A strand phenylalanine, flanked by a tyrosine and a glutamate, marks the binding site on the target, the endoribonuclease YbeY from Similichlamydia. The binder is a 72-residue minibinder whose two helices reach across this patch, from a target helix to a target loop. Every structure and binding effect described here is computed, not measured.

Target sequence: MLLVTVENSQRDLVLCFRDLPTLVKRVLREVRVSASSVTLYFADIESICQLHAQFFGDPFPTDCISFPLHDHCSPPFRCSLLGEIFICPRTAVDYAQEKGKDPYEEVLLYLVHGLLHLSGFEDQSSKGRDAMLLKQEKIVSILLEQNLTLKPKVRVETLSESFSLLRI

Starting binder: MKKLIKILKRIARRQKNVLKRLNKRLKKAEKAGDKKATKKAKYLIRTNGGGKAFNATKLQELIEKLEKEANQ

The predicted pose of the binder on its target:
């Protein structure tokens, strides 16, 4: 059983976490990783800049920062603690606005990217970067097809335009 | 901020434990002359906070900075 712990300290993008455990489990299945626990931190821009500056000497925002907490090189593997991922939804919103894209698809990409890093993928070499990009695009496509996203779910509001909004 | 400090402290503690295990693995591999295991251990140490840019000292410095700011 996988425990997904979520901390959300930002208000730049309204996120729905209902499908998040299923989403994460689906990603890990694609890369053949089994874990008991992972922590996701959806961070405000100030927090992500502090992390980025401290560890990389660059105070500008970044999309995500990953902390692996296991001692495995590459899939397949099984671990207790996979690690922690800090994701910046503001970066996704800004990028999506600039490029005319869906910010929910972009933040999903950041999450998948972070999970691949925790799973032993690397993007420092050109070969590793190419393999990682290909894998994350495939996984994002699968998640979108299955409607496993962070987008708020459409509920009574859309279906009840001709009816009462009685969903308390 | 207090939740971030709590998370970073947990990460720092867990990194220390992983690095201990990896350094033991590295020494064992080097003593045995196992070049493949040596390369793997060095890679894992870099990815678990044992690199120059990303290390336990930098993480502890950030924790102390954030605690100081939180107490102001």
């Amino acid at each position: 059983m996988l425990l997904v712990t979520v901390e959300n300290s930002q208000r730049d993008l309204v996120l729905c976490f209902r499908d998040l455990p299923t989403l994460v489990k689906r990603v890990l299945r694609e890369v053949r990783v089994s874990a008991s626990s992972v922590t996701l931190y959806f961070a405000d821009i100030e927090s992500i800049c502090q992390l980025h500056a401290q560890f990389f000497g660059d105070p500008f925002p970044t999309d995500c920062i990953s902390f692996p907490l296991h001692d495995h090189c590459s899939p397949p593997f099984r671990c207790s603690l996979l690690g922690e991922i800090f994701i910046c939804p503001r970066t996704a919103v800004d990028y999506a606005q600039e490029k005319g894209k869906d910010p929910y698809e972009e933040v999903l990409l950041y999450l998948v990217h972070g999970l691949l890093h925790l799973s032993g993928f690397e993007d420092q070499s050109s070969k590793g970067r190419d393999a990682m990009l290909l894998k994350q695009e495939k996984i994002v496509s699968i998640l979108l097809e299955q409607n496993l996203t962070l987008k708020p779910k459409v509920r009574v509001e859309t279906l009840s335009e001709s009816f009462s909004l009685l969903r308390i | 901020m207090k939740k971030l400090i709590k998370i970073l402290k947990r990460i720092a503690r867990r990194q220390k434990n992983v690095l201990k295990r990896l350094n033991k693995r590295l020494k064992k591999a080097e003593k045995a002359g196992d070049k493949k295991a040596t390369k793997k251990a060095k890679y894992l140490i870099r990815t678990n906070g044992g690199g120059k840019a990303f290390n336990a000292t930098k993480l502890q410095e950030l924790i102390e900075k954030l605690e100081k700011e939180a107490n102001q």

Each step edits the working design, the best binder up to that point.

Problem: Does E61R improve complementarity at the interface?

Solution: No, predicted binding is about unchanged. Glu61, on the binder's second helix, only grazes target Gln54, and arginine finds no lasting partner. Contacts elsewhere are both gained and lost, and the edit is dropped.

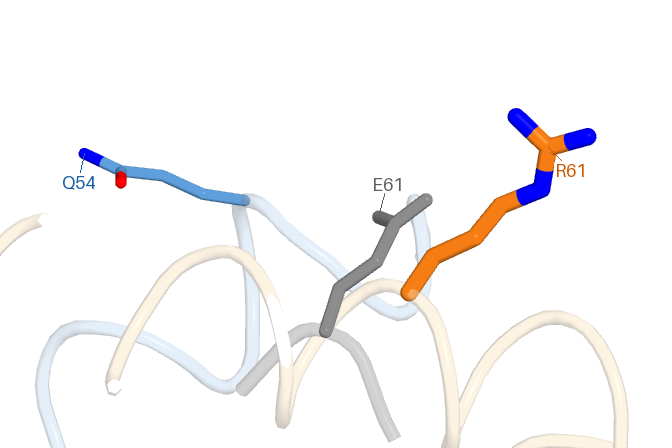
E61R near target Gln54, with the old side chain gray, the new one orange and the target's residues blue. The close-ups each come from a single predicted structure, whose polar contacts are dashed; some don't hold up in repeat predictions, and the text doesn't count them.

Problem: Is the variant with L8E, N48A and L62Q a stronger binder?

Solution: No, it is predicted to be weaker, and its placement is uncertain. Binder Leu8 and Leu62 normally rest on target Leu51, while binder Asn48 hydrogen-bonds to the backbone of target His70. Polar replacements may suit Leu51 poorly, and alanine's side chain cannot hydrogen-bond, but these effects are not separated. None of the edits is kept.

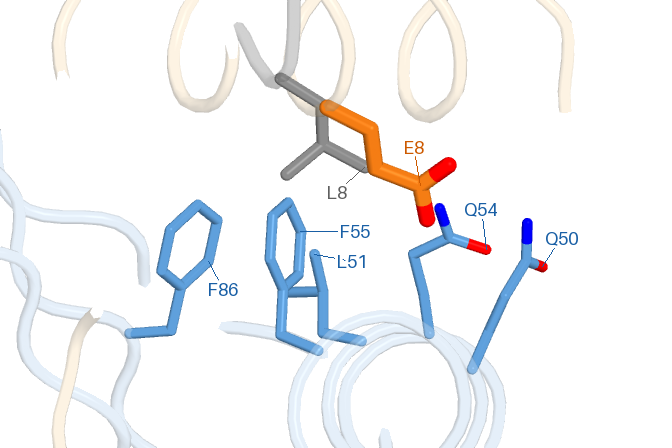
L8E among target Gln50, Leu51, Gln54, Phe55 and Phe86.

Problem: Do G51Q and A56L strengthen the binder's hold on the target?

Solution: Yes, modelled binding strengthens, and both join the working design. Neither second-helix position steadily touches the target before or after. Elsewhere, binder Gln15 and Arg21 gain hydrogen bonds to the target loop's backbone, while salt bridges to target Glu7 and Asp71 lapse. The benefit may be indirect, perhaps from a steadier helix.

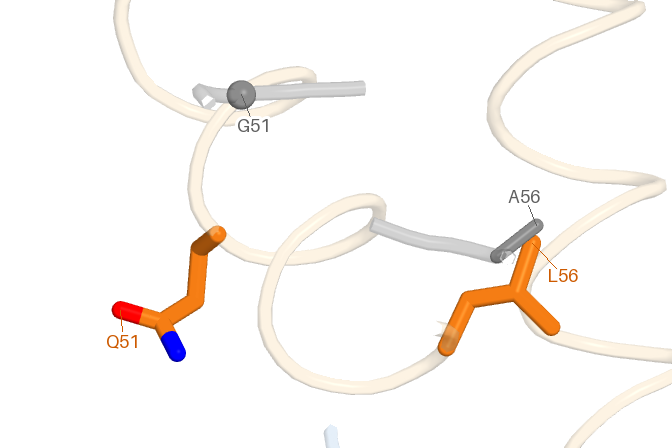
G51Q and A56L, with the old binder laid onto the new pose and no target residue near enough to draw.

Problem: Do L44M and F54Y improve or worsen binding?

Solution: Neither; the prediction looks neutral. Binder Met44 sits more closely against target Asp71 and Cys73 than leucine does, and binder Tyr54 hydrogen-bonds to the backbone of target Phe55. These closer contacts bring no clear gain, so the working design stands.

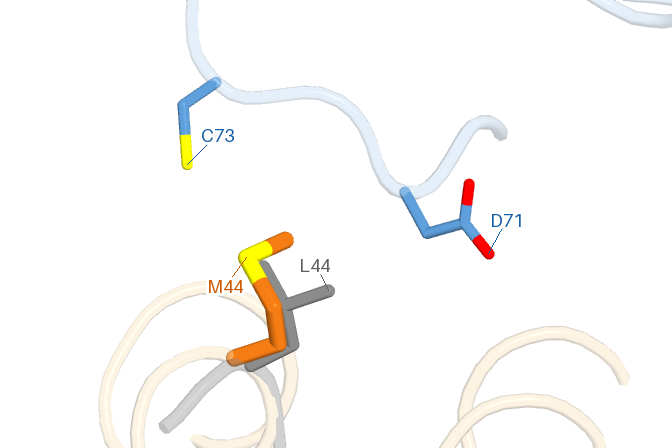
L44M beside target Asp71 and Cys73.

Problem: After V18N and E61L, does the binder bind more or less avidly?

Solution: Far less avidly, by prediction, and no reliable pose emerges. In the working design, Val18 leans on target Leu69 and Glu61 hydrogen-bonds to target Gln54. Asparagine is a poor partner for leucine, and a leucine side chain cannot hydrogen-bond, so either edit could be costly. Both are discarded.

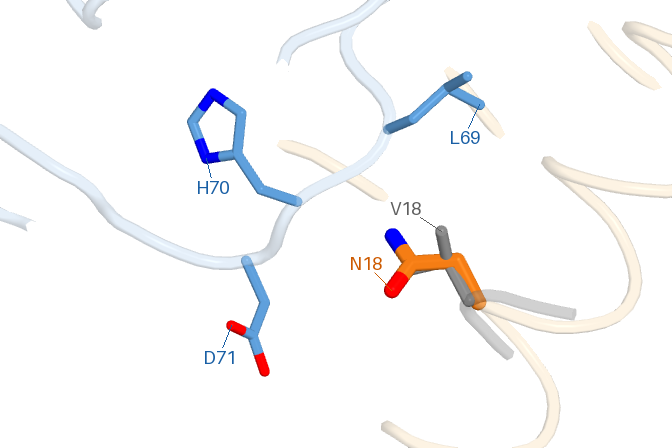
V18N near target Leu69, His70 and Asp71.

Problem: Do L8Y, Q15S and A70L improve the fit to the target?

Solution: No, computed binding worsens sharply. Binder Tyr8 settles on target Leu51 and Phe86, but Ser15 lacks glutamine's hydrogen bond to the backbone of target Pro68, and binder Leu70 has no steady partner. The binder's Leu4 and Ile7 also slip off target Ser47 and Phe86. No single cause stands out, and the set is dropped.

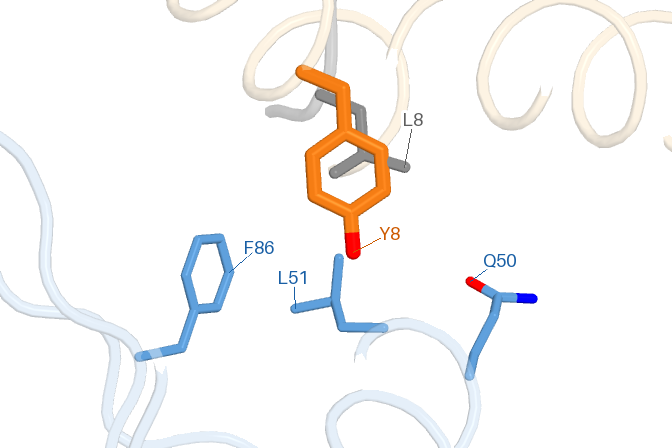
L8Y with target Gln50, Leu51 and Phe86.

Problem: Is the variant with I11W and V18A a stronger binder?

Solution: No, it is predicted to be much weaker, with no dependable pose. Binder Ile11 nestles among target Phe67, Glu84 and Phe86, where tryptophan may be too bulky. Alanine at binder position 18 offers target Leu69 less surface than valine. Either could matter, and neither is kept.

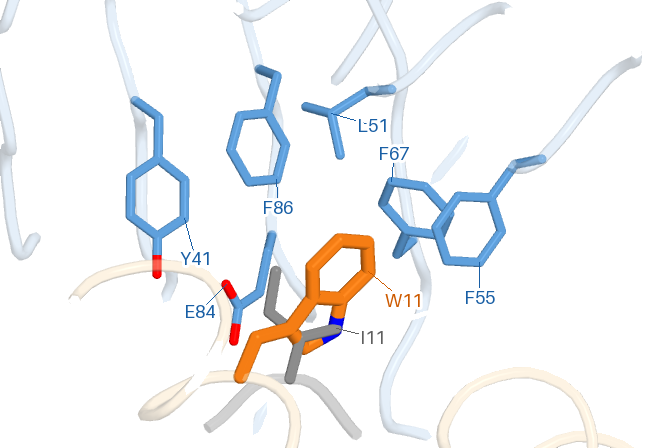
I11W amid target Tyr41, Phe67, Glu84 and Phe86.

Problem: Do L8Y, N48R and K52A tighten the binder's hold?

Solution: Yes, predicted binding strengthens, and all three are carried forward. Where leucine only brushes target Leu51, binder Tyr8 lies against Leu51 and Phe86 and hydrogen-bonds to target Gln50. Binder Arg48 keeps asparagine's bond to the backbone of target His70, adds one to that of Pro68, and rests on Pro68 and His72. Ala52 gives up only lysine's faint contacts with that loop. Longer reach at positions 8 and 48 plausibly helps, though credit belongs to the set.

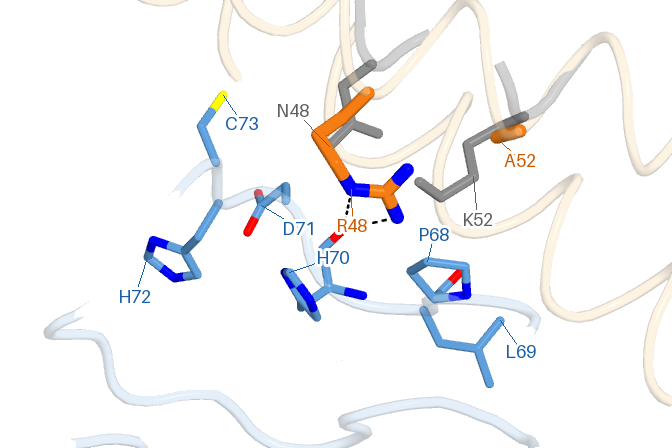
N48R and K52A along the target loop from Pro68 to Cys73.

Problem: Does L4Q improve or worsen binding?

Solution: Neither, in the model. Binder Leu4 skims target Ser47 and Gln50, while glutamine hydrogen-bonds to Ser47. That bond may merely replace one to water, and leucine stays.

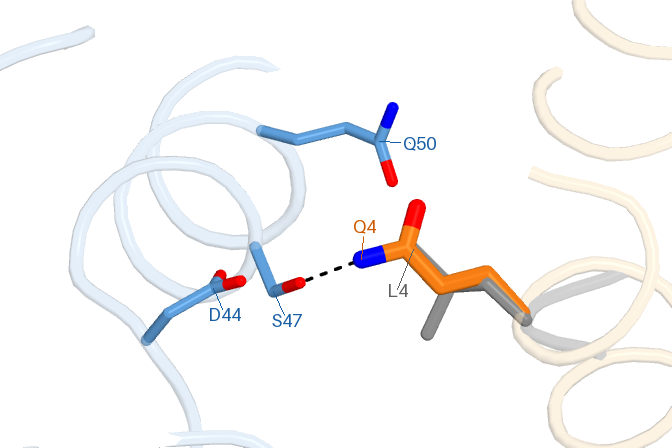
L4Q near target Asp44, Ser47 and Gln50.

Problem: After R14K and L62N, is binding more or less avid?

Solution: Much less avid, the prediction suggests, so both are rejected. Binder Lys14 preserves arginine's contact with target Leu69 and its salt bridge to Glu84. Binder Asn62 meets target Leu51 instead of Gln50 and Gln54, and hydrogen bonds from binder Tyr8 and Lys58 to those glutamines disappear. A looser grip on the target helix may contribute, but so may R14K.

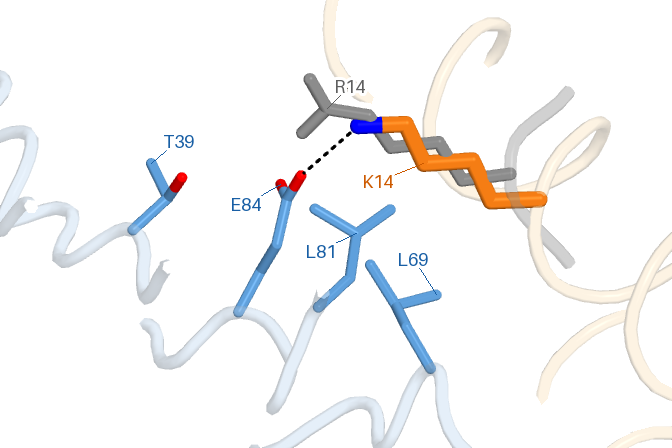
R14K with target Thr39, Leu69, Leu81 and Glu84.

Problem: Does A70L improve complementarity with the target?

Solution: No, computed binding is essentially unchanged. Near the binder's C-terminus, neither side chain holds a target contact. Binder Lys65 gains a hydrogen bond to target Gln54 without evident benefit, and alanine remains.

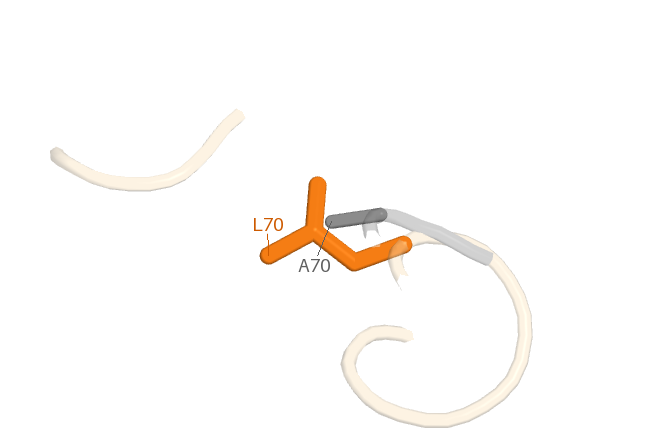
A70L, with no target residue close enough to draw.

Problem: Is the R48L variant a stronger binder?

Solution: No, it is expected to bind about as well. Leucine forfeits arginine's hydrogen bonds to the loop backbone but lies against target Asp71 and His72, so packing may compensate. The working design retains Arg48.

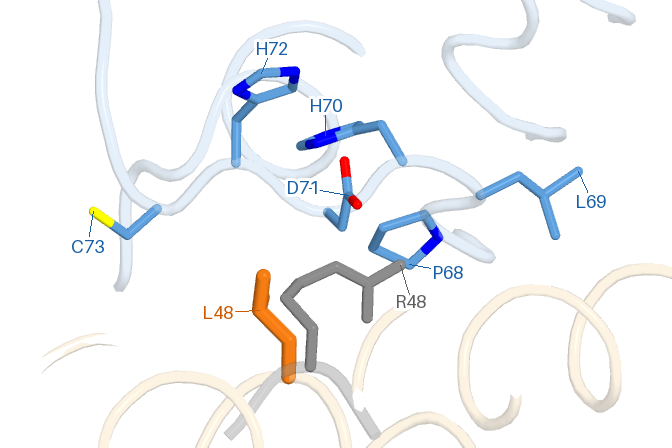
R48L beside target residues Pro68 through Cys73.

Problem: Does Q15S strengthen how the binder holds the target?

Solution: Yes, it strengthens predicted binding and enters the working design. On the first helix, serine gives up glutamine's bond to the backbone of target Pro68 and just grazes Leu69. The salt bridge to target Asp71 passes from binder Arg25 to Arg21. These contacts do not explain the gain. Q15S and L8Y both belonged to an earlier set that fared badly, so their context seems to matter.

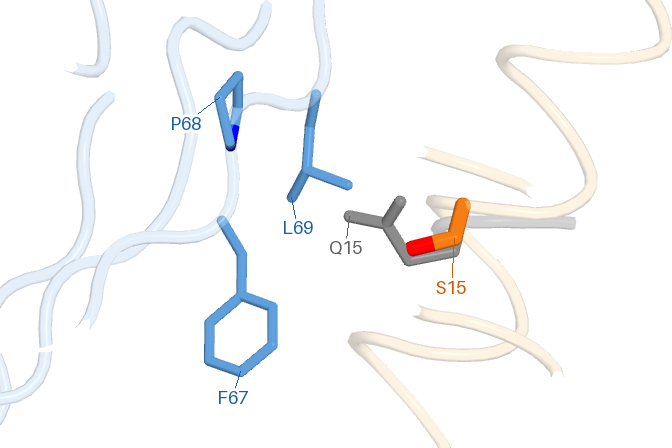
Q15S near target Phe67, Pro68 and Leu69.

Problem: Do Y8F, L44Y and R48K improve or worsen binding?

Solution: They worsen it in the model and are dropped. Binder Phe8 keeps the ring packing but lacks the hydroxyl that bonds to target Gln50. Binder Tyr44 touches target Cys73 but no longer His72, and Lys48 bonds to the target backbone at His72 instead of Pro68 and His70. Binder Leu62 and Leu66 also leave Gln50, so losses around that glutamine may contribute.

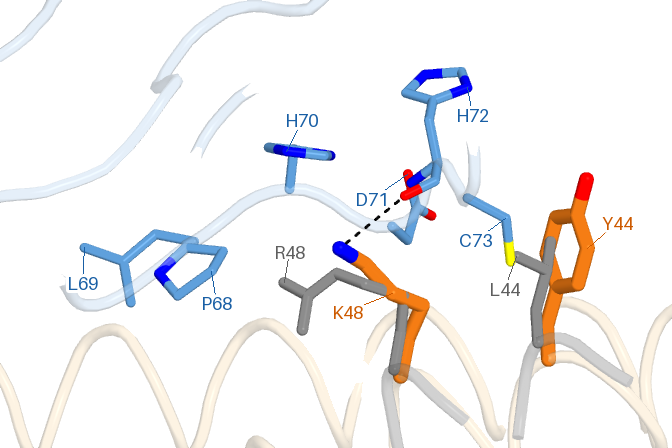
R48K and L44Y along target residues Pro68 through Cys73.

Problem: After L44K, does the binder bind more or less avidly?

Solution: Apparently neither; predicted binding looks unchanged. Lysine trades leucine's packing against target His72 and Cys73 for a hydrogen bond to the backbone of Asp71. The exchange seems even, and the binder keeps Leu44.

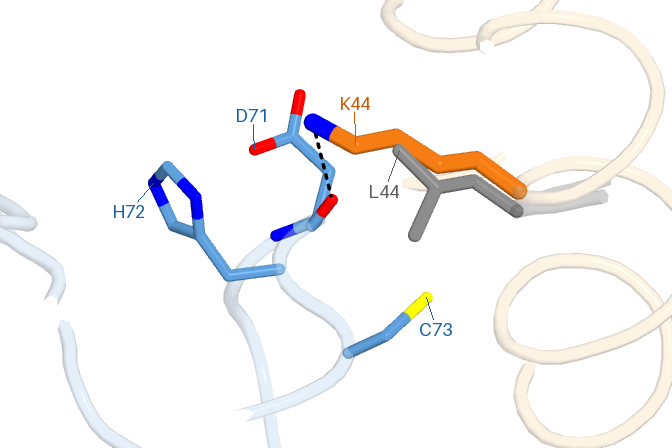
L44K with target Asp71, His72 and Cys73.

Problem: Do R14K, N55Q and A70Q make the interface more complementary?

Solution: No, modelled binding worsens greatly, and none is kept. Binder Lys14 retains arginine's partners, Gln55 exchanges target Phe55 for Ile65 while staying on Phe67, and binder Gln70 remains unengaged. The contacts hardly explain so large a loss. Both steps containing R14K fare very badly, hinting that arginine's broader charged group suits target Glu84, but that edit is not tested alone.

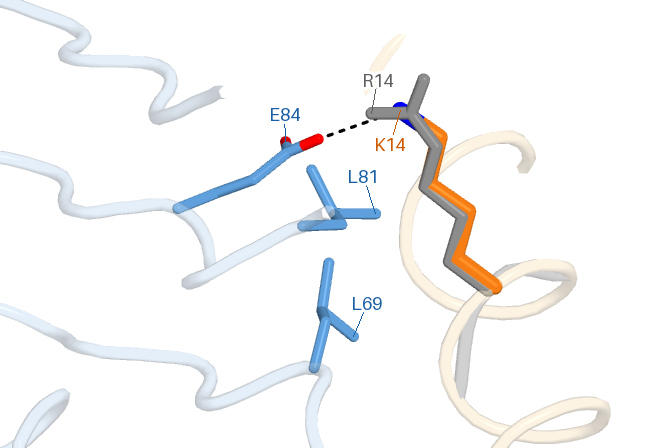
R14K beside target Leu69, Leu81 and Glu84.

Problem: Is the variant with I7W, L44Y and L66H a stronger binder?

Solution: No, it is predicted to be far weaker and is set aside. Binder Trp7 spreads from target Tyr41 onto Glu7 and Phe86, while binder Tyr8 loses Phe86 and Arg10 loses its bond to Tyr41, which suggests crowding. Binder Tyr44 and His66 also let go of target His72 and Gln50, respectively, so the cause may be shared.

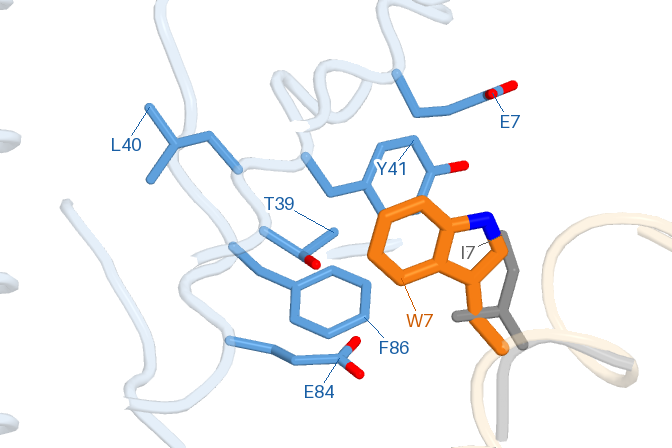
I7W among target Glu7, Tyr41, Glu84 and Phe86.

The best design overall carries L8Y, Q15S, N48R, G51Q, K52A and A56L. It has a confidently modelled interface and is predicted to bind far better than the start.

Final binder: MKKLIKIYKRIARRSKNVLKRLNKRLKKAEKAGDKKATKKAKYLIRTRGGQAAFNLTKLQELIEKLEKEANQ

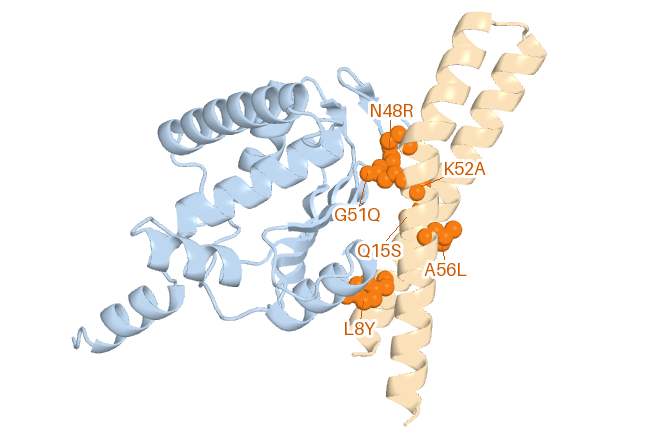
The final complex, with the target pale blue, the binder pale orange and side chains that differ from the start as orange spheres.

On the binder's first helix, the predictions favor compact hydrophobic residues: Ile7 on target Tyr41, Ile11 on target Phe67 and Phe86, and Val18 on target Leu69. Binder Tyr8 offers a ring to target Leu51 and Phe86 and a hydroxyl to Gln50. Binder Arg10 and Arg14 pair with target Glu84, and Arg21 with target Asp71. Serine is preferred to glutamine at position 15 in this setting.

On the second helix, binder Phe54, Asn55 and Leu59 cover target Phe55, while Leu62 and Leu66 lie against target Gln50. Binder positions 44 and 48 face the target loop and accept either leucine or a long basic side chain, and Gln51 with Leu56 is favored as a pair.

Although the evidence comes from combined edits, the predictions argue against tryptophan at binder positions 7 or 11, lysine at 14, a smaller or polar residue at 18, tyrosine at 44, and polar replacements for Leu62 or Leu66. An added hydrogen bond alone is no assurance of stronger predicted binding.